Biochemist: What surface does this nanobody cover? The target is an AraC effector-binding domain-containing protein from Anaerolineae, possibly just one domain of it.

Target: MSGTLIKDVQIEKLAPMRVASLAITSESPEHEATEKLIAWARPLGQLDRPFRFFGYDNCQPHPNHKYTTWVTVEPWVRASGDVEIIDFSGGLYATIDCFNVEEISPGWGHLVEWLKASDYQFGEQPSLEEHLNVLGETPRFKLYLSIKP

Starting nanobody: QVQLVESGGGSVQAGGSLRLSCAASGSTSSINVMGWFRQAPGKEREGVAALQVLRGKTYYADSVKGRFTVSLDNAKNTVYLQMNSLKPEDTALYYCAARRFGSSRSRSEERLYYWGQGTQVTVSA

Structure prediction before any mutation:
């Protein structure tokens, strides 16, 4: 074994969240969306407090691939520039932890296999990638596959 | 690893039809989109049609809307492209492509894809 941690799929309900949202359509939208949203949030003090950071793609092929990032924000924060404010309603998710970037693709595969073997259906909300150390050098992630009964 | 094998290419007169098939094998659970690209001589490769594996939603280039249909047989891990009302400008090498889930650390959309070898479609006037 390569030292990869054994992971269990969990079922979680995400509570509603107020998020700042930035969507990028480009050749490398994931990196660009992350950097730009961080740069936008930092002068507003939103990274100097507990926050959550997410991303998801629109599941479309090039050239229409778009990646959206979210950062949780305080109630007084307003939209500006290309950043929108969204009240995400939450939802039901199957989740798995990823301890490095290399685990992300297999992690999605594991969640999909779990879903096919379950009594759940694929849900209507975006399937999310939570960045648990977005400002640090050691990336950690949690994957959220949208599900419904 | 995912391997993609296309079939169904060939020559047809304008107005005719062809059906392309692409069988996927290997670690297919991480694939979120399957679809078709094409490349004519001297042109850049362009997306033709795609299907989201889990939701079944389809996407088409404007030049093929209403004429081409993409579909998936999940039991066989096979995506199809039904091409009707073919035109000479549809002449190209058609590639099956499978896109895996992206990540915030991806450097390029291109690296998310597995590609087939291509199958030639030739439409004569």
């Amino acid at each position: 074994m390569s030292g990869t941690l054994i992971k269990d799929v969990q079922i979680e309900k995400l509570a509603p969240m107020r998020v700042a949202s930035l969507a990028i359509t480009s050749e490398s939208p994931e990196h660009e969306a992350t950097e730009k949203l961080i740069a936008w949030a930092r002068p507003l003090g939103q990274l100097d407090r507990p926050f959550r950071f997410f991303g998801y793609d629109n599941c479309q092929p090039h050239p229409n691939h778009k990646y959206t990032t979210w950062v949780t924000v305080e109630p007084w924060v307003r939209a500006s520039g290309d950043v929108e404010i969204i009240d995400f309603s939450g939802g039901l998710y199957a989740t798995i932890d990823c301890f490095n970037v290399e685990e992300i693709s297999p992690g999605w595969g594991h969640l999909v296999e779990w879903l096919k073997a379950s009594d759940y259906q694929f849900g209507e909300q975006p399937s999310l990638e939570e960045h648990l150390n977005v400002l640090g050098e050691t990336p950690r992630f949690k994957l959220y596959l949208s599900i419904k009964p | 690893q995912v391997q993609l094998v296309e079939s169904g290419g060939g020559s047809v007169q304008a107005g005719g039809s062809l059906r392309l098939s692409c069988a996927a094998s290997g670690s297919t659970s991480s694939i979120n989109v399957m679809g078709w690209f094409r490349q004519a001589p001297g042109k850049e490769r362009e997306g033709v049609a795609a299907l989201q594996v889990l939701r079944g939603k389809t996407y088409y280039a404007d030049s093929v809307k209403g004429r081409f249909t993409v579909s998936l047989d999940n039991a066989k891990n096979t995506v199809y492209l039904q091409m009707n009302s073919l035109k000479p400008e549809d002449t190209a090498l058609y590639y099956c492509a499978a896109r895996r889930f992206g990540s915030s650390r991806s450097r390029s959309e291109e690296r998310l894809y597995y590609w087939g070898q291509g199958t030639q479609v030739t439409v004569s006037a």

Structural biologist: It covers a hydrophobic helix face, nearby strands and loops bearing acidic residues and histidines. Every structure and effect on binding here is computed by a prediction model, not measured. Numbering is sequential along each chain, with no antibody scheme.

Biochemist: The first candidate changes serine 106 to tyrosine and glutamate 109 to leucine, both in CDR3. What do the original residues touch?

Structural biologist: Ser106 grazes target Glu30. Glu109 sits near that same acid, contacts target His65 and shares a backbone hydrogen bond with target Glu27. The pair is predicted to strengthen binding and becomes the template, our best so far. The pose shifts, with tyrosine against target Val101, Pro139 and Phe141, and leucine on His65. Added hydrophobic contact and less charge repulsion may both contribute.

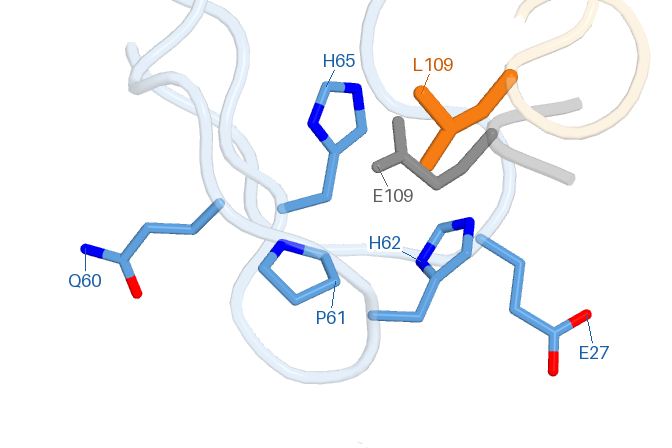
Glutamate 109 to leucine, with the old side chain gray, the new one orange, and target residues, including Glu27 and His65, blue. Dashes in these pictures mark polar contacts in a single prediction; the text counts only contacts that most of the models share.

Biochemist: What about asparagine 32 to leucine in CDR1, with phenylalanine 101 to tryptophan in CDR3?

Structural biologist: Asn32 skims target Asp57 and Cys59, while Phe101 rests on target Trp108 and Val112. Predicted affinity increases, so both carry forward. Leucine settles on Cys59, and tryptophan also reaches target Phe122, Ser127 and Leu145, probably filling that largely hydrophobic patch better.

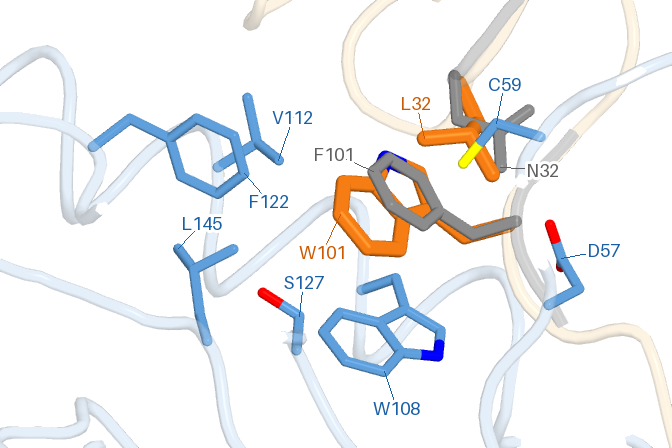
Phenylalanine 101 to tryptophan and asparagine 32 to leucine, with target Cys59, Trp108 and Phe122.

Biochemist: And serine 103 to alanine with arginine 105 to tryptophan, in CDR3?

Structural biologist: Ser103 hydrogen-bonds to target Glu30 and Asp57. Arg105 lies on target His31 and Thr34 and forms a salt bridge with target Glu35. This is computed to be unfavorable. Both new residues contact target Glu30 and Tyr67, and tryptophan adds target His131 and Phe141, perhaps too little to offset the lost polar bonds.

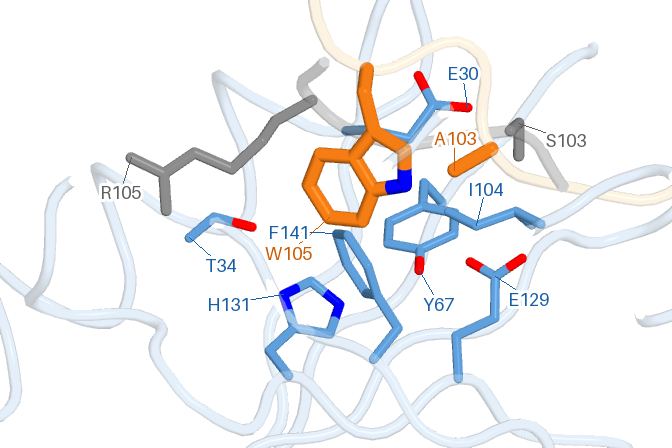
Arginine 105 to tryptophan and serine 103 to alanine, with target Glu30, Tyr67 and Phe141.

Biochemist: Glycine 102 to glutamate with leucine 109 to proline?

Structural biologist: Gly102 brushes target Ile104, Ser105, Trp108 and Glu129; Leu109 leans on target His65. The combination is expected to hurt. Proline moves to target Glu27 and Ser28. Glutamate makes little contact and brings a possibly repulsive charge near target Glu30.

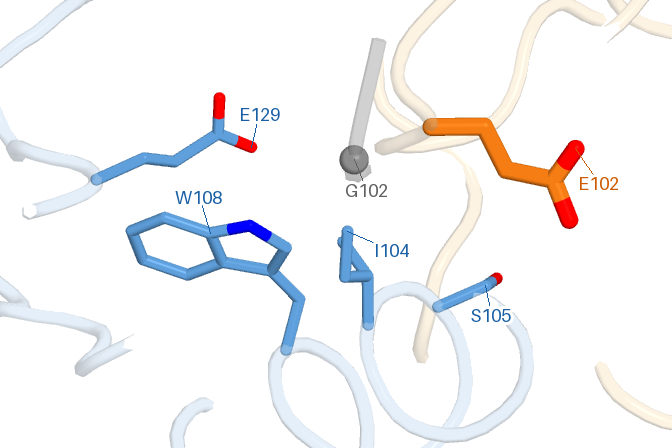
Glycine 102 to glutamate, with target Ile104, Trp108 and Glu129.

Biochemist: Suppose arginine 100 to leucine accompanies arginine 105 to tryptophan.

Structural biologist: Arg100 touches target Ser105, and Arg105 still has its bridge to target Glu35. This brings a predicted gain and a new template. Leucine keeps the Ser105 contact. Tryptophan nestles among target Glu30, His31, Tyr67, Ile104 and Phe141, hydrogen-bonding to target Glu129 and, through its backbone, His31. That aromatic and polar setting seems to suit an indole, but its earlier pairing fared differently, so the partner replacement evidently matters.

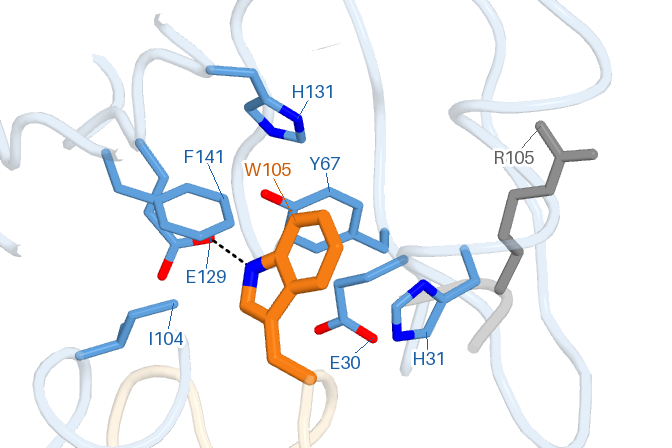
Arginine 105 to tryptophan near target His31, Tyr67 and Glu129, with the old binder laid onto the new pose.

Biochemist: How about glycine 102 to asparagine with serine 108 to threonine?

Structural biologist: Both originals make only glancing contact, Gly102 around target Trp108 and Ser108 at target Glu27. Predicted affinity decreases sharply. Asparagine meets target Glu30 and Tyr67, threonine finds no lasting partner, and binder Trp105 loses target His31. The loop may need glycine's small size or flexibility.

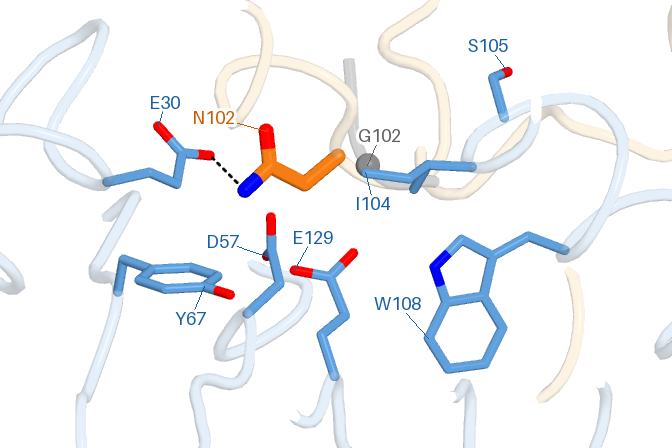
Glycine 102 to asparagine, with target Glu30, Tyr67 and Trp108.

Biochemist: Leucine 54 to methionine in CDR2, plus tryptophan 101 to valine?

Structural biologist: Leu54 covers target Val112, Leu115 and Phe122; Trp101 spans target Trp108, Ser127 and Leu145. The predicted loss is large. Methionine shifts to target Lys116 while keeping Phe122, and valine reaches only Trp108 and Val112, probably leaving the patch underfilled.

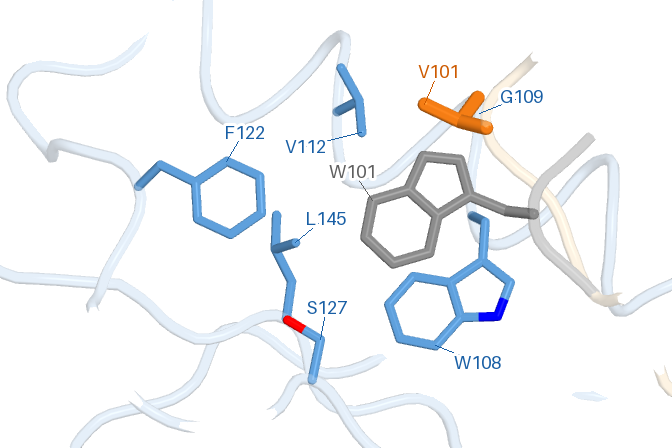
Tryptophan 101 to valine, with target Trp108, Val112 and Leu145.

Biochemist: What happens with alanine 50 to isoleucine in CDR2 and tyrosine 106 to tryptophan?

Structural biologist: Ala50 sits against target Pro61. Tyr106 now contacts target Val101 and hydrogen-bonds to target Ser105. Together they are predicted to weaken binding. Isoleucine touches target Gln60 instead, and tryptophan lies on target Val101 and Glu102 without that hydrogen bond. Either may be too bulky.

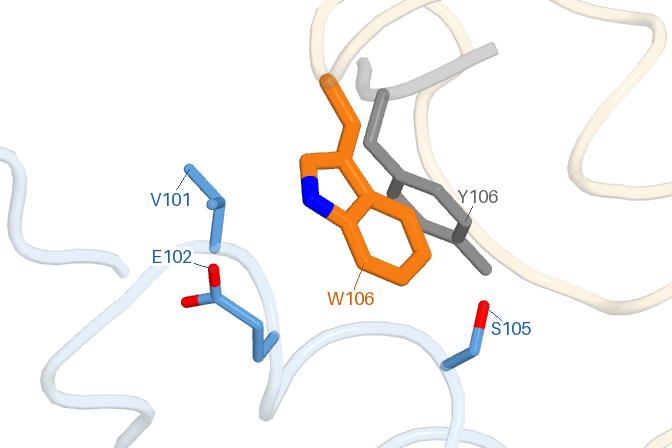
Tyrosine 106 to tryptophan, with target Val101, Glu102 and Ser105.

Biochemist: Arginine 99 to leucine with serine 104 to threonine, in CDR3?

Structural biologist: Arg99 forms a salt bridge with target Asp57 and hydrogen bonds with target His65 and the Gln60 backbone. Ser104 hydrogen-bonds to target Glu30. These are expected to hurt considerably. Leucine has no stable contact, and threonine touches Glu30 without bonding. Dismantling that polar network is the likely cost.

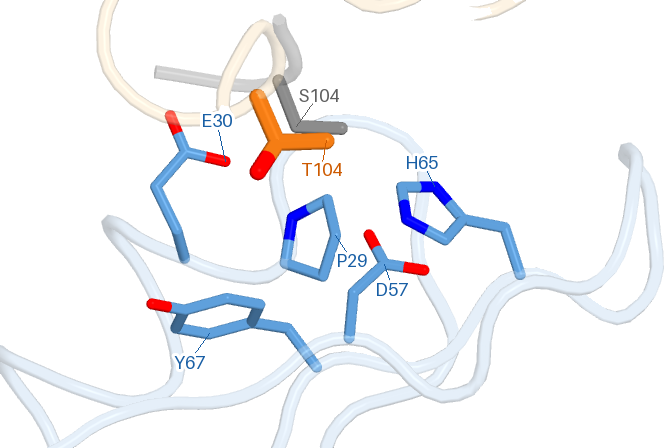
Serine 104 to threonine, with target Glu30, Asp57 and His65.

Biochemist: And tyrosine 106 to tryptophan alongside tyrosine 113 to phenylalanine?

Structural biologist: Tyr106 hydrogen-bonds to target Ser105, and Tyr113 to the side chain and backbone of target His62. The result is computed to be strongly unfavorable. Tryptophan contacts target Val101 and Pro139, and phenylalanine stays on His62, but those bonds disappear, suggesting the hydroxyls matter.

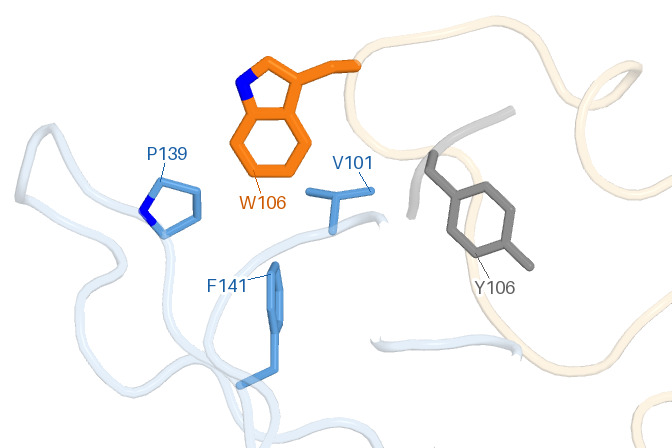
Tyrosine 106 to tryptophan near target Val101, Pro139 and Phe141, with the old binder laid onto the new pose.

Biochemist: Serine 30 to arginine in CDR1, with leucine 112 to threonine in CDR3?

Structural biologist: Ser30 hydrogen-bonds to the backbone of target Ser105, while Leu112 hardly meets target His62 and His65. Predicted affinity decreases. Threonine stays peripheral. Arginine lies across target Ser105 and Pro106 without the bond, and may crowd binder Leu100 and Tyr106, which both lose interactions with Ser105.

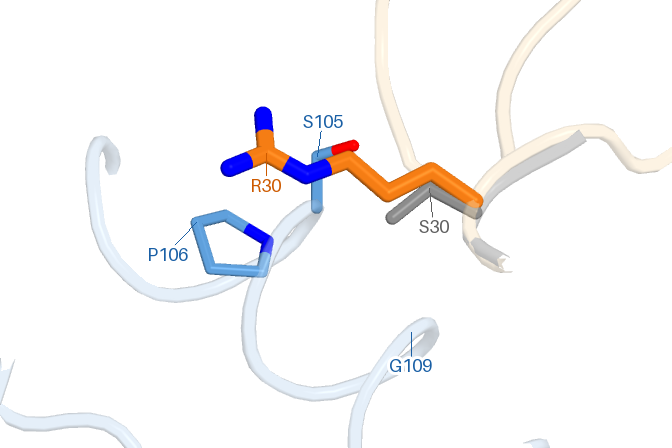
Serine 30 to arginine, with target Ser105, Pro106 and Gly109.

Biochemist: What of serine 29 to arginine in CDR1 and tyrosine 59 to histidine in CDR2?

Structural biologist: Ser29 fits against target Gly109 and hydrogen-bonds to target Glu113; Tyr59 covers target Gln60 and Pro61. They are predicted to weaken binding substantially. Arginine stays in place but forms neither that bond nor a salt bridge, and histidine loses Pro61, perhaps because its ring is smaller.

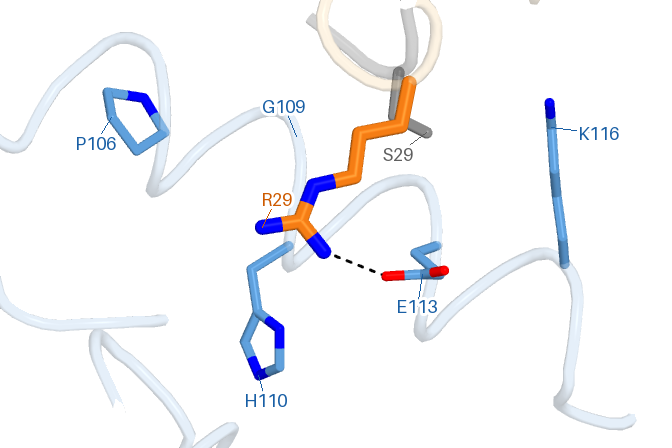
Serine 29 to arginine, with target Gly109, Glu113 and Lys116.

Biochemist: And serine 29 to arginine with arginine 55 to glutamate in CDR2?

Structural biologist: Ser29 has its bond to target Glu113. Arg55 rests on target Phe122, hydrogen-bonds to the target's Gly123 backbone and pairs with target Glu124. That gives a predicted loss. The new arginine again misses the Glu113 bond, and glutamate keeps only Phe122, probably disfavored by the neighboring acid.

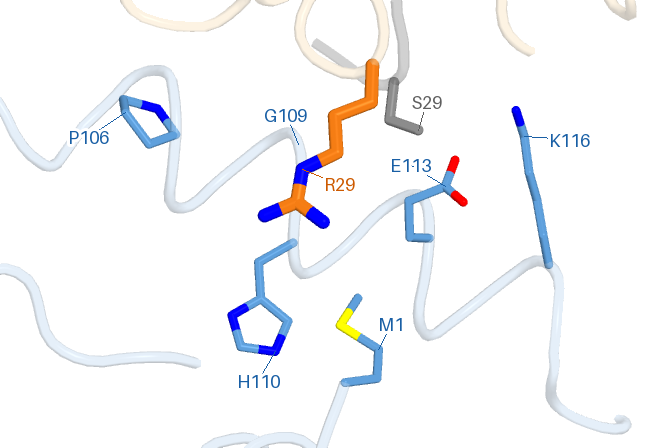
Serine 29 to arginine, with target Pro106, Gly109 and Glu113.

Biochemist: Leucine 54 to phenylalanine with tyrosine 59 to lysine?

Structural biologist: Leu54 contacts target Val112, Leu115 and Phe122, and Tyr59 target Gln60 and Pro61. Predicted affinity falls steeply. Phenylalanine loses Leu115, as methionine did, and lysine merely grazes Gln60. Shape seems to count at both sites.

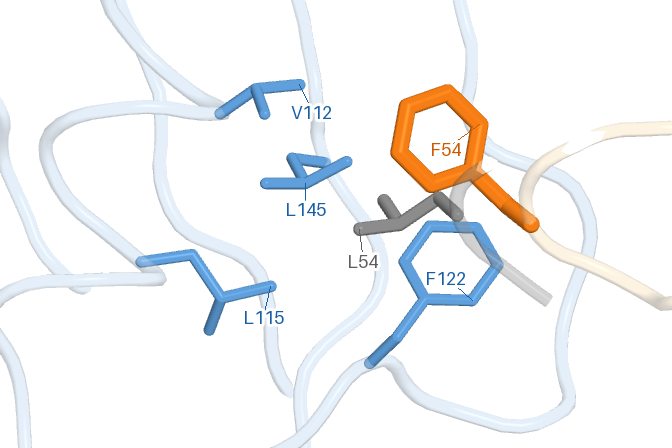
Leucine 54 to phenylalanine, with target Val112, Leu115 and Phe122.

Biochemist: Arginine 99 to lysine with serine 108 to glutamate?

Structural biologist: Arg99 links target Asp57, Gln60 and His65; Ser108 only skirts target Glu27. The pair is computed to be unfavorable. Lysine keeps Asp57 and His65 but loses the Gln60 backbone bond, so charge alone may not suffice. Glutamate makes no persistent contact.

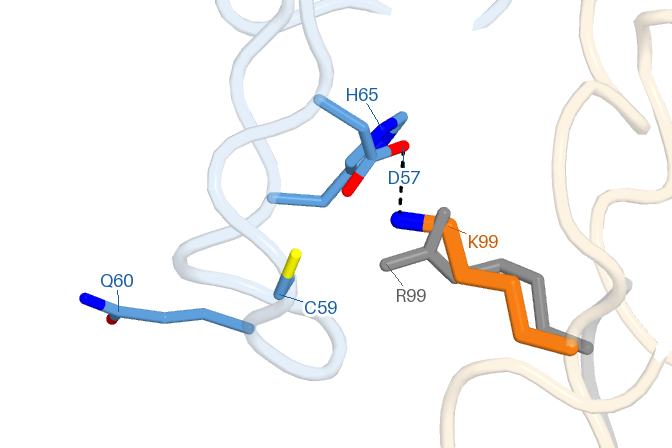
Arginine 99 to lysine, with target Asp57, Gln60 and His65.

Biochemist: Which design comes out best?

Structural biologist: The fifth candidate, which carries Leu32, Leu100, Trp101, Trp105, Tyr106 and Leu109. It has a confidently modelled interface and is predicted to bind far more strongly than the start.

Final nanobody: QVQLVESGGGSVQAGGSLRLSCAASGSTSSILVMGWFRQAPGKEREGVAALQVLRGKTYYADSVKGRFTVSLDNAKNTVYLQMNSLKPEDTALYYCAARLWGSSWYRSLERLYYWGQGTQVTVSA

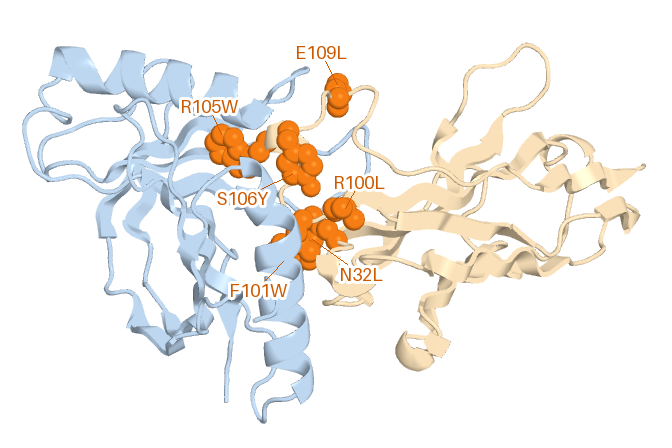
The final complex, with the target pale blue, the binder pale orange and side chains that differ from the start as orange spheres.

Biochemist: So what does this target want from a binder?

Structural biologist: Replacements came in pairs, so individual roles are inferred. The predictions favor large aromatics in CDR3: Trp101 against target Trp108 and Leu145, Trp105 by target Tyr67 and Phe141, and Tyr106 by target Val101 and Ser105. They favor leucine at binder positions 32, 54, 100 and 109, and arginine at 99 and 55, facing target Asp57 and Glu124. Binder Tyr59 and Tyr113 hold the target's Gln60 to His62 loop, while serines 29, 30 and 104 supply compact hydrogen bonds. The predictions argue against enlarging binder Gly102 or those serines, shrinking Trp101, removing the bonded tyrosine hydroxyls, or placing acids beside the target's own.